Binder design against an NAD(P)-binding domain-containing protein from Actinomycetes

Asn11 is the residue to notice first on this target. It sits in the glycine-rich stretch near the start of the chain, a hallmark of NAD(P)-binding folds, and offers a polar side chain and an exposed backbone beside greasy neighbors such as the target's Val12. Around it lie the target's Leu20, Tyr67 and Val91, then a charged edge with Arg89, Asp140 and Arg141, and on the far side the loop residues Phe102 and Phe106.

The target is the NAD(P)-binding domain-containing protein, shown here as a sequence that may be one domain of it: MAILVTGATGNVGRNVVRQLVEDGAEVRALTRSPRPAGFPEVVRVVAGDLMQPESLADALEGVDRMYLFPVAETAWEVVPLAQQAGVRRIVVLSSGAVTTGFDSDFHSPVERAVEESGLEWTHVRPGETRPGTVPPTTLDRTPVESAIPKSGSAETTPP

The starting minibinder, the first incumbent, is: QRIFTEEELKSGDALNYEEIVQNPENRERFYELFPRPEGESPGEYQVGSPEFFEYFFEENPDSPAAQSFLRELLRELLEPPPQ

Folding the sequences together gives this model.
């Protein structure tokens, strides 16, 4: 199934797309531009804008996992659309500022929307980044009991 | 918290999120030195924003911190959902 990369033309998103392709994943890139730049032909580029949730239906079709660039203004509309489309896991670009309590509502509203969705989620919280430092990245993940696995025909490895 | 000098703001060594965000005057002075990217609305490129993180990521894409961040993010995207 496809992995949707939002913010795909940004500095983080470009690197995520490139490395996912190198790992052989099926990648779909969300771009706002009608003439997207610089993606290999193997990457399906789909037009859409996180600030315009109604624009996302085609991008979300057949998507299993999603890298979510944080747009606080529309998170409560976008995350339910991803759930309705059948997305199973959302990985959020968050921030260590959420952990320290200094997030000025850039990332916390997105984290809350994803946590309340019933999907599996991961918040990736990079520390402060500046030249000459190596700040730690922390993760917060869905507790196993709160995950809602798809029932049915998927092949599984027995426990 | 203290008011950073123009030289300190330009050096990058004083650019940590907490020190900039905690003092609005330092925040405004930082914007004067590093104007928003072309095409952005006023105020959208703010210290602590996702766009601001993108800026610093570009300056050091090969740094150990940037590579560690990408490795963790990719691991989470590539891991199949639990069975």
């Amino acid at each position: 199934m496809a992995i949707l990369v939002t913010g795909a033309t940004g500095n983080v998103g470009r690197n995520v797309v490139r490395q996912l392709v190198e790992d052989g994943a099926e990648v779909r890139a969300l771009t706002r531009s009608p003439r997207p730049a610089g993606f290999p032909e193997v990457v399906r580029v789909v037009a859409g804008d996180l600030m315009q949730p109604e624009s996302l239906a085609d991008a979300l079709e057949g998507v299993d996992r999603m890298y979510l660039f944080p747009v606080a203004e529309t998170a409560w509309e976008v995350v339910p659309l991803a759930q309705q489309a059948g997305v199973r896991r959302i990985v959020v670009l968050s921030s260590g500022a959420v952990t320290t309590g200094f997030d000025s509502d850039f990332h916390s509203p997105v984290e809350r929307a994803v946590e309340e969705s019933g999907l599996e989620w991961t918040h990736v919280r990079p520390g402060e980044t500046r030249p000459g430092t190596v700040p730690p990245t922390t993760l917060d993940r869905t507790p196993v009991e709160s995950a809602i696995p798809k029932s049915g025909s998927a092949e599984t490895t027995p426990p | 918290q203290r008011i950073f000098t123009e030289e300190e703001l330009k050096s990058g060594d004083a650019l940590n999120y907490e020190e900039i965000v905690q003092n609005p005057e330092n925040r405004e002075r930082f914007y004067e030195l590093f104007p928003r990217p072309e095409g952005e609305s006023p105020g959208e490129y703010q210290v602590g924003s996702p766009e601001f993180f993108e800026y610093f990521f570009e300056e050091n894409p090969d740094s150990p911190a940037a590579q560690s961040f990408l490795r963790e993010l990719l691991r989470e995207l590539l891991e199949p959902p639990p069975q």

In the starting model, the binder's helix 4 reaches Asn11 through Glu54, Phe57 and Glu58, while its helix 5 runs along Leu20, Tyr67 and Val91. All structures and rankings here come from a model's predictions; no binding has been measured in an assay.

1. Q: What happens when Y17F in helix 2 and F56Y in helix 4 are made together? A: The candidate ranks about the same, so the incumbent stays. Binder Tyr17 touches the target's Ala97, Phe102 and Glu128; Phe17 keeps only Glu128. Binder Phe56 rests against the target's Thr129, Arg130 and Pro131, whereas Tyr56 has no lasting contact. Both mutations swap one aromatic ring for another, which may be why the lost contacts cost so little, though the pair cannot be separated.

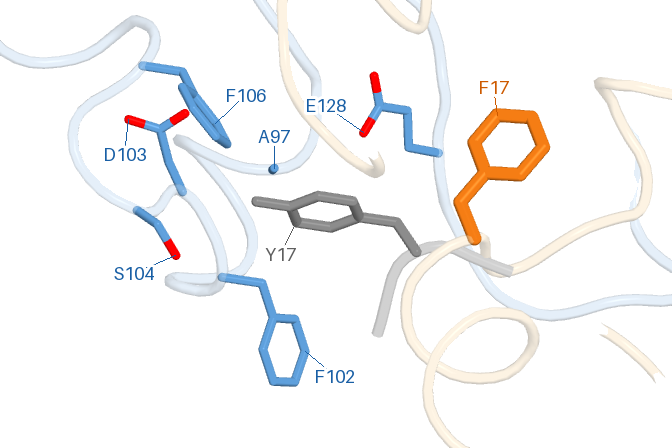
Close-up of Y17F near the target's Ala97, Phe102 and Glu128, with the old side chain gray, the new one orange and the target's residues blue. In every panel, a dashed line is a polar contact in that particular model; the text counts only contacts that most of the models share.

2. Q: What does L73T do in the middle of helix 5? A: Predicted binding is stronger, and this candidate becomes the incumbent. Binder Leu73 packs against the target's Val16 and Tyr67; Thr73 keeps Tyr67 but gives up Val16. Nearby, binder Phe69 now also reaches Tyr67, and binder Ser68 hydrogen-bonds to the target's Thr137. A smaller side chain may let these neighbors settle better, but that is an inference, since some other contacts disappear.

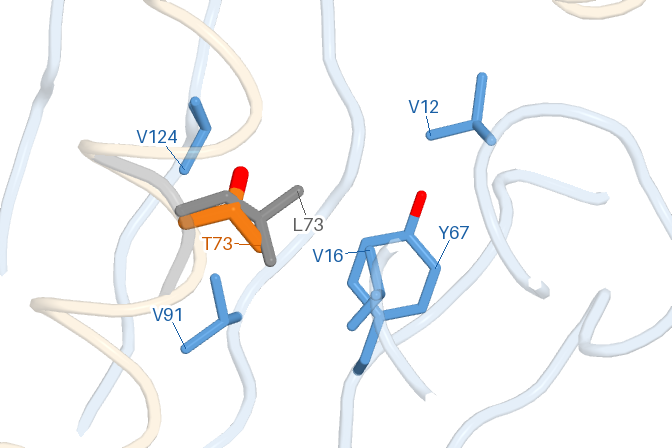
Close-up of L73T beside the target's Val16, Tyr67 and Val91.

3. Q: What is the effect of V47P in a loop together with E76R in helix 5? A: The candidate outperforms the incumbent in silico and replaces it. Position 47 has no lasting target contact before or after. Binder Glu76 forms salt bridges with the target's Arg89 and Arg141; Arg76 pairs with Asp140 instead, keeps its hydrogen bond to Thr122, and lies close to the like-charged Arg89. Charge therefore cuts both ways, and the contacts do not clearly explain the gain or show which mutation brings it.

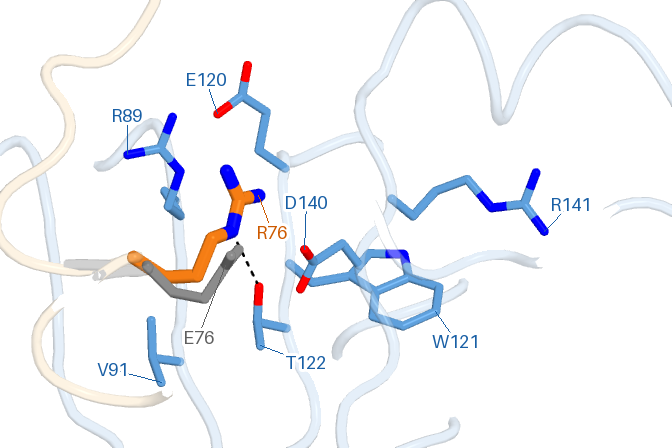
Close-up of E76R among the target's Arg89, Thr122, Asp140 and Arg141.

4. Q: How does F69M in helix 5 fare on its own? A: It ranks worse, and the incumbent stays. Binder Phe69 lies against the target's Val12, Tyr67, Leu93, Val124 and Pro126. Met69 keeps all of these except Tyr67. The likely reason is the loss of an aromatic ring facing the target's own aromatic residue, since methionine is still large and greasy enough to hold the other contacts.

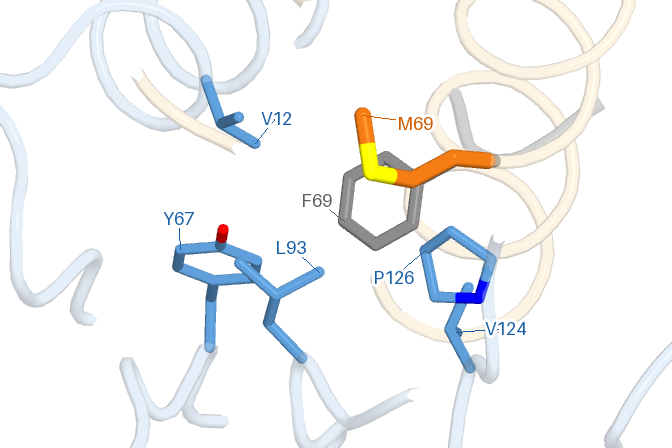
Close-up of F69M near the target's Val12, Tyr67, Leu93, Val124 and Pro126.

5. Q: What if the new arginine in helix 5 is replaced, as R76L? A: The mutation is predicted to be harmless, ranking about level with the incumbent, which stays. Arg76's salt bridge with the target's Asp140 and its side-chain hydrogen bond to Thr122 vanish. Leu76 still packs against Thr122, adds Val91, and keeps the backbone hydrogen bond to Arg89. Greasy contact with Val91 may make up for the missing charge pair. Binder Arg75 also loses its salt bridge with Asp140 here, without a visible penalty.

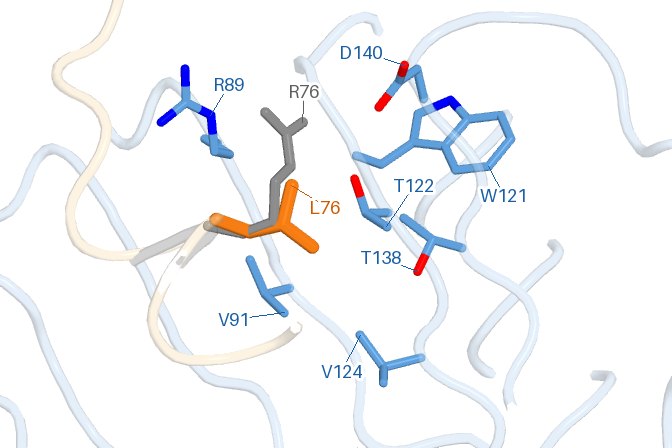
Close-up of R76L near the target's Arg89, Val91, Thr122 and Asp140.

6. Q: What do L77A + L78S do near the end of helix 5? A: Predicted binding is much weaker, and the incumbent stays. Binder Leu77 packs against the target's Ile3, Leu20, Tyr67 and Val91; Ala77 keeps only Leu20 and Tyr67. Binder Leu78 touches Leu20 and Asp23, while Ser78 is left with a hydrogen bond to Asp23. The whole pose also shifts. Less greasy surface is the probable cause, but the two mutations are not separated.

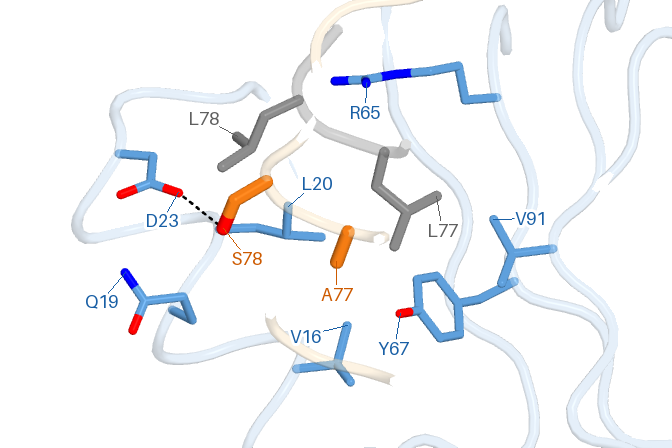
Close-up of L77A + L78S near the target's Leu20, Asp23, Tyr67 and Val91.

7. Q: What happens with L78D at the end of helix 5 plus P80D and P81H in the loop after it? A: The candidate underperforms in silico, and the incumbent stays. Asp78 still touches the target's Leu20 but now sits near Asp23, a like charge. Asp80 gains a salt bridge with the target's Arg65, where Pro80 only grazes it. His81 loses Pro81's contacts with Asp64, Arg65 and Arg88. Repulsion between Asp78 and Asp23 may outweigh the new salt bridge, though any of the three mutations could contribute.

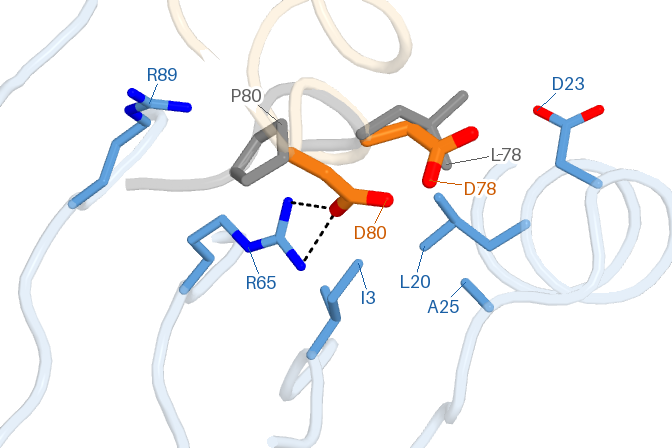
Close-up of L78D + P80D near the target's Leu20, Asp23, Arg65 and Arg89.

8. Q: How do F69L + T73D, both in helix 5, behave? A: They are predicted to be very harmful together, and the incumbent stays. In the incumbent, binder Phe69 covers the target's Val12, Tyr67, Leu93, Val124 and Pro126, and Thr73 touches Tyr67 and Val91. The model gives no trustworthy placement for the variant, so its contacts cannot be read. A negative charge among these mostly greasy residues is a plausible cause, but Leu69 also lacks the aromatic ring.

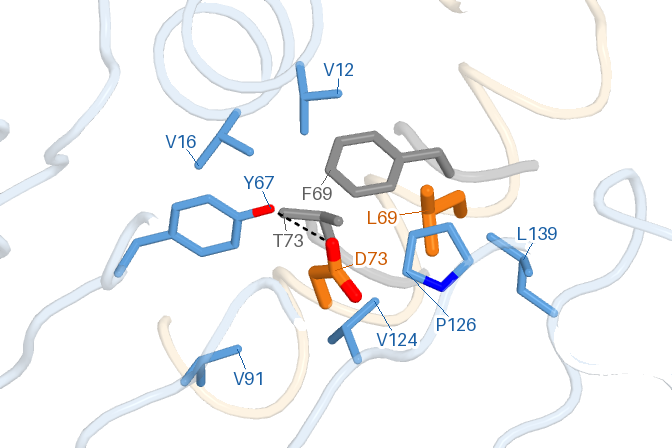
Close-up of F69L + T73D near the target's Val12, Tyr67, Val91 and Val124.

9. Q: What is the result of N16H in a loop with R75Y and L77E in helix 5? A: The candidate ranks far worse, and the incumbent stays. The pose shifts. Glu77 leaves the target's Ile3, Leu20 and Tyr67 and forms salt bridges with Arg89 and Arg141. Tyr75 swaps a salt bridge with Asp140 for contacts with Gln19, Leu20 and Asp23. His16 loses even the slight touch Asn16 has with Thr129. An acid at 77 probably cannot sit where leucine does, but three mutations share the result.

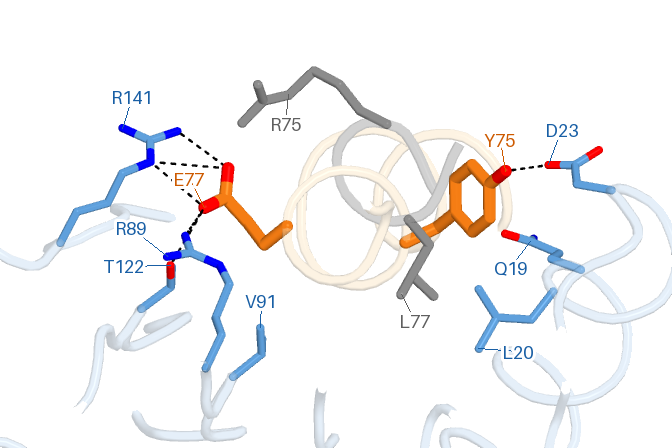
Close-up of R75Y + L77E near the target's Leu20, Asp23, Arg89 and Arg141, with the old binder laid onto the new pose.

10. Q: What do S49N in a loop and R75I in helix 5 do as a pair? A: The modelled interaction gets much weaker, and the incumbent stays. Binder Ser49 touches the target's Phe106, and binder Arg75 holds a salt bridge with Asp140. The variant has no reliable placement, so nothing can be said of its own contacts. Isoleucine has no charge to offer Asp140, yet candidate 5 loses that same salt bridge without ranking lower, so this alone hardly explains the drop.

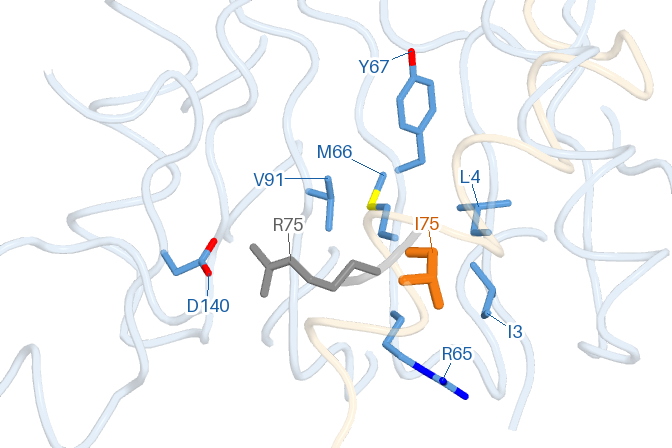
Close-up of R75I near the target's Tyr67, Val91 and Asp140, with the variant laid onto the earlier design's pose.

11. Q: What comes of Y17F in helix 2, E51R in helix 4 and L78M in helix 5? A: Predicted binding is stronger, and this candidate becomes the incumbent. Phe17 keeps Tyr17's contacts with the target's Ala97 and Gly127 and adds Gly96. Met78 keeps Leu20, Asp23 and the backbone hydrogen bond to Arg65, and adds Ala25. Position 51 has no lasting target contact either way. Methionine's long, greasy side chain may account for the extra reach at 78, but the gain belongs to the trio.

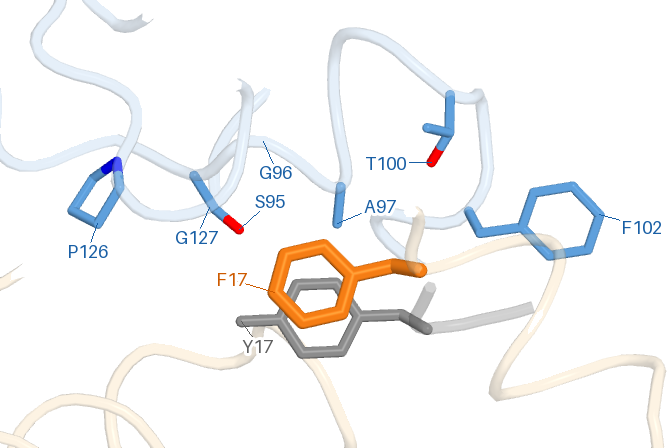
Close-up of Y17F near the target's Gly96, Ala97 and Gly127.

12. Q: What do R75Q + L77D do in helix 5? A: They are predicted to be very harmful, and the incumbent stays. Binder Leu77 normally lies against the target's Ile3, Leu20, Tyr67 and Val91, and Arg75 pairs with Asp140. The model finds no dependable placement for the variant. An acid is a poor match for the greasy residues around position 77, which is the likelier cause, although Gln75 also gives up a charge.

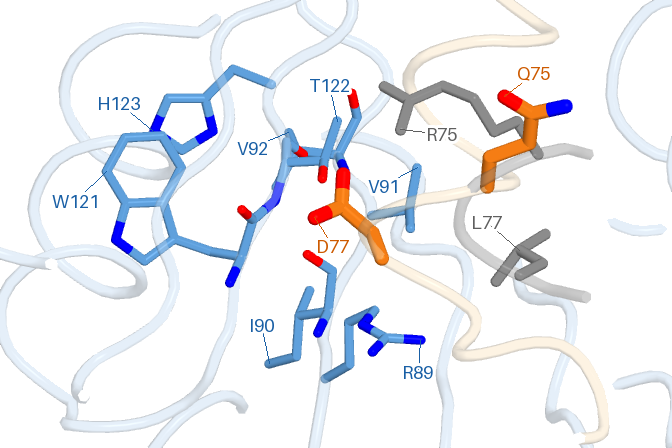
Close-up of R75Q + L77D near the target's Arg89, Val91 and Thr122, with the variant laid onto the earlier design's pose.

13. Q: How do E44D + Q46P, both in the loop before helix 4, perform? A: The pair ranks far worse, and the incumbent stays. Pro46 still packs against the target's Phe106, as Gln46 does, while Asp44 loses Glu44's faint touch on that residue. Farther away, binder Phe17 loses the target's Ala97 and binder Glu72 loses Thr138. These changes look too modest for so large a fall, and the contacts do not explain it.

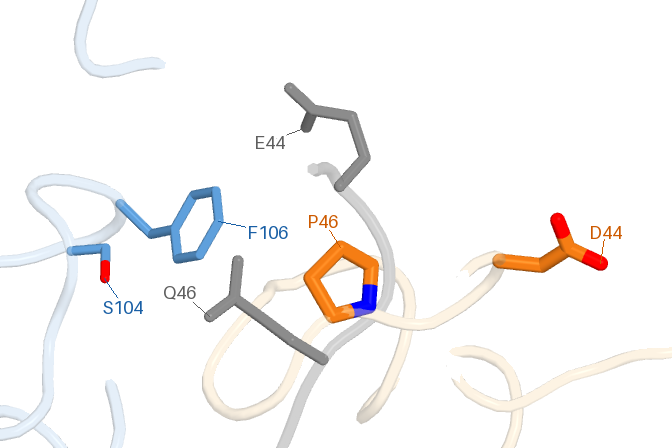
Close-up of E44D + Q46P near the target's Ser104 and Phe106.

14. Q: What happens when E18N in helix 2, F69M in helix 5 and P82R in the final loop are combined? A: Predicted binding is much weaker, and the incumbent stays. Asn18 still touches the target's Phe102, and Arg82 still touches Glu120. Met69 again loses Tyr67, and binder Glu54 loses its hydrogen bond to the backbone of Val12. The missing aromatic ring at 69 probably contributes, as in candidate 4, but the fall is larger here and the rest cannot be assigned.

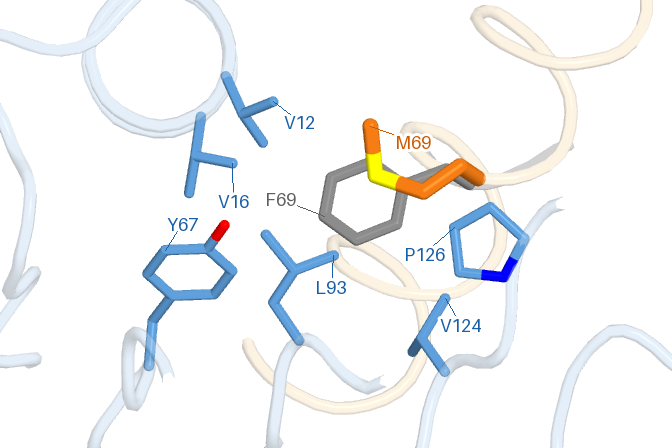
Close-up of F69M near the target's Val12, Tyr67, Leu93 and Val124.

15. Q: And Y45F in a loop with F69M in helix 5? A: This candidate ranks worse, and the incumbent stays. Position 45 has no lasting target contact before or after. Met69 once more gives up the target's Tyr67 while keeping Val12, Leu93, Val124 and Pro126. Binder Asn16 gains hydrogen bonds to the backbone of Ala97 and Gly127, but binder Gly48 loses its backbone hydrogen bond to Ser95. Losing the ring at 69 remains the simplest explanation, not a proven one.

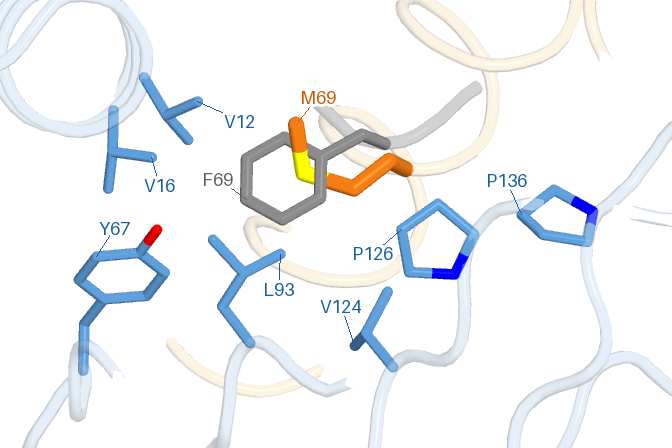
Close-up of F69M near the target's Val12, Tyr67, Val124 and Pro126.

16. Q: What does E79W do, alone, just after helix 5? A: It is predicted to be very harmful, and the incumbent stays. Both residues make a backbone hydrogen bond to the target's Arg89, but Trp79 no longer packs against it. Binder Arg76 loses its packing on Arg89 too, and binder Thr73 loses Val91. Glutamate's negative charge suits a site beside an arginine, and tryptophan is bulky and neutral, which may explain the drop.

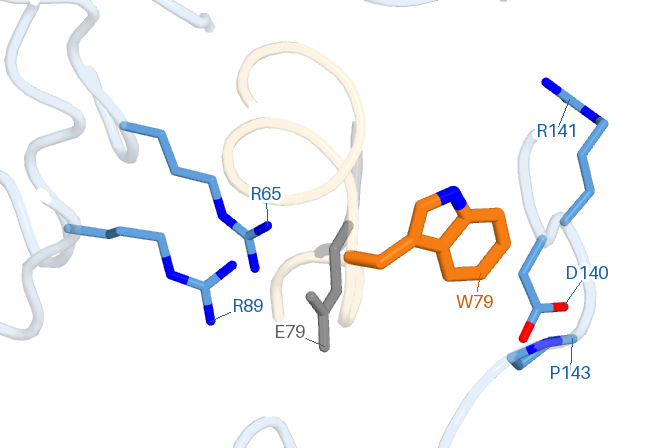
Close-up of E79W near the target's Arg65, Arg89 and Asp140.

17. Q: What is the outcome of D13K and Q46P, both in loops, with R76L in helix 5? A: The candidate ranks far worse, and the incumbent stays. The pose shifts. Lys13 loses Asp13's hydrogen bond to the target's Thr129, Pro46 loses Phe106, and Leu76 loses the salt bridge with Asp140. R76L is harmless alone in candidate 5, so suspicion falls on the other two mutations or on the combination, without a way to choose.

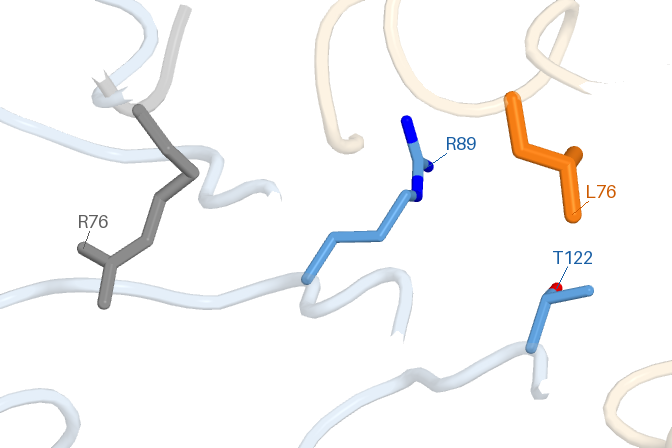
Close-up of R76L near the target's Arg89 and Thr122, with the old binder laid onto the new pose.

18. Q: Finally, what do E18N in helix 2 and L74A in helix 5 do? A: The modelled interaction gets weaker, and the incumbent stays. Asn18 keeps the target's Phe102 and adds Thr100. Ala74 keeps Gln19 but no longer reaches Leu20. Binder Arg75 also loses its salt bridge with Asp140, and Thr73 loses Val91. Alanine's small size is a reasonable explanation for the lost Leu20 contact, but E18N may share the blame.

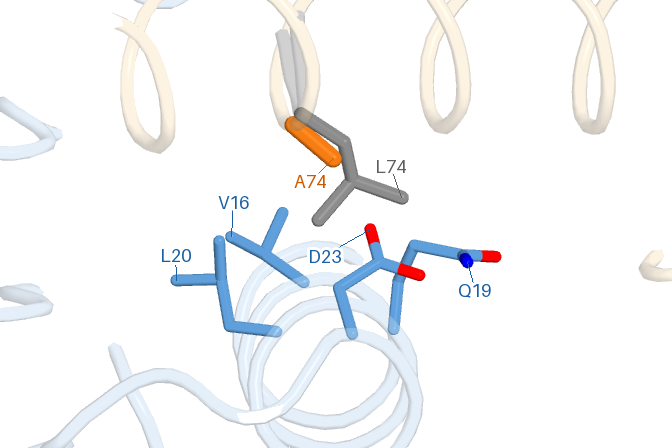
Close-up of L74A near the target's Val16, Gln19 and Leu20.

The overall best is therefore candidate 11, which carries Y17F, V47P, E51R, L73T, E76R and L78M. It ranks far better than the starting design, and its predicted interface is confident. Its sequence is: QRIFTEEELKSGDALNFEEIVQNPENRERFYELFPRPEGESPGEYQPGSPRFFEYFFEENPDSPAAQSFLRETLRRLMEPPPQ

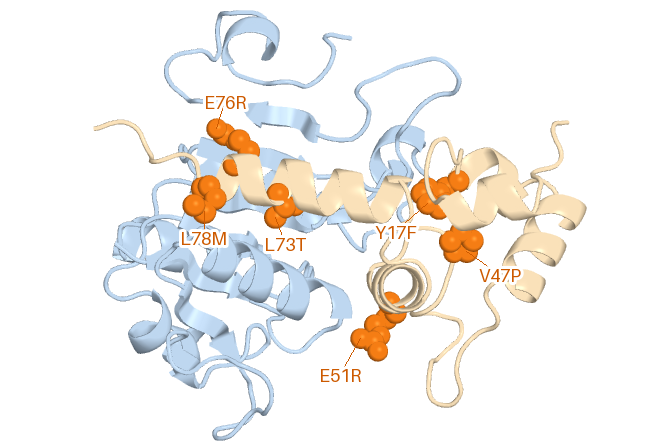
The whole final complex, with the target pale blue, the binder pale orange and the side chains that differ from the start as orange spheres.

Q: What does this target want from a binder? A: The predictions favor a greasy helix 5 laid along the target's Leu20, Tyr67 and Val91. Position 69 wants phenylalanine: methionine ranks worse even alone. Position 77 wants leucine; alanine, glutamate and aspartate all appear in candidates that rank far worse, though never alone. Position 78 favors a long, nonpolar side chain, methionine or leucine, over serine or aspartate, again judged only in combinations. Threonine outranks leucine at 73, while aspartate there appears only in a failing pair. Leucine at 74 looks worth keeping.

At the charged edge, position 76 accepts arginine or leucine equally well, so a salt bridge to the target's Asp140 seems optional. Glutamate at 79, beside the target's Arg89, should stay, and tryptophan should be avoided. Changes at 75 always accompany large losses, but always with other mutations.

Elsewhere, phenylalanine is well tolerated at 17, near the target's Ala97. Q46P, near Phe106, is best avoided, as it appears only in combinations that do badly. Glu54, which meets Asn11, and its helix 4 neighbors Phe53 and Phe57 are never varied, so keeping them is caution rather than a tested lesson.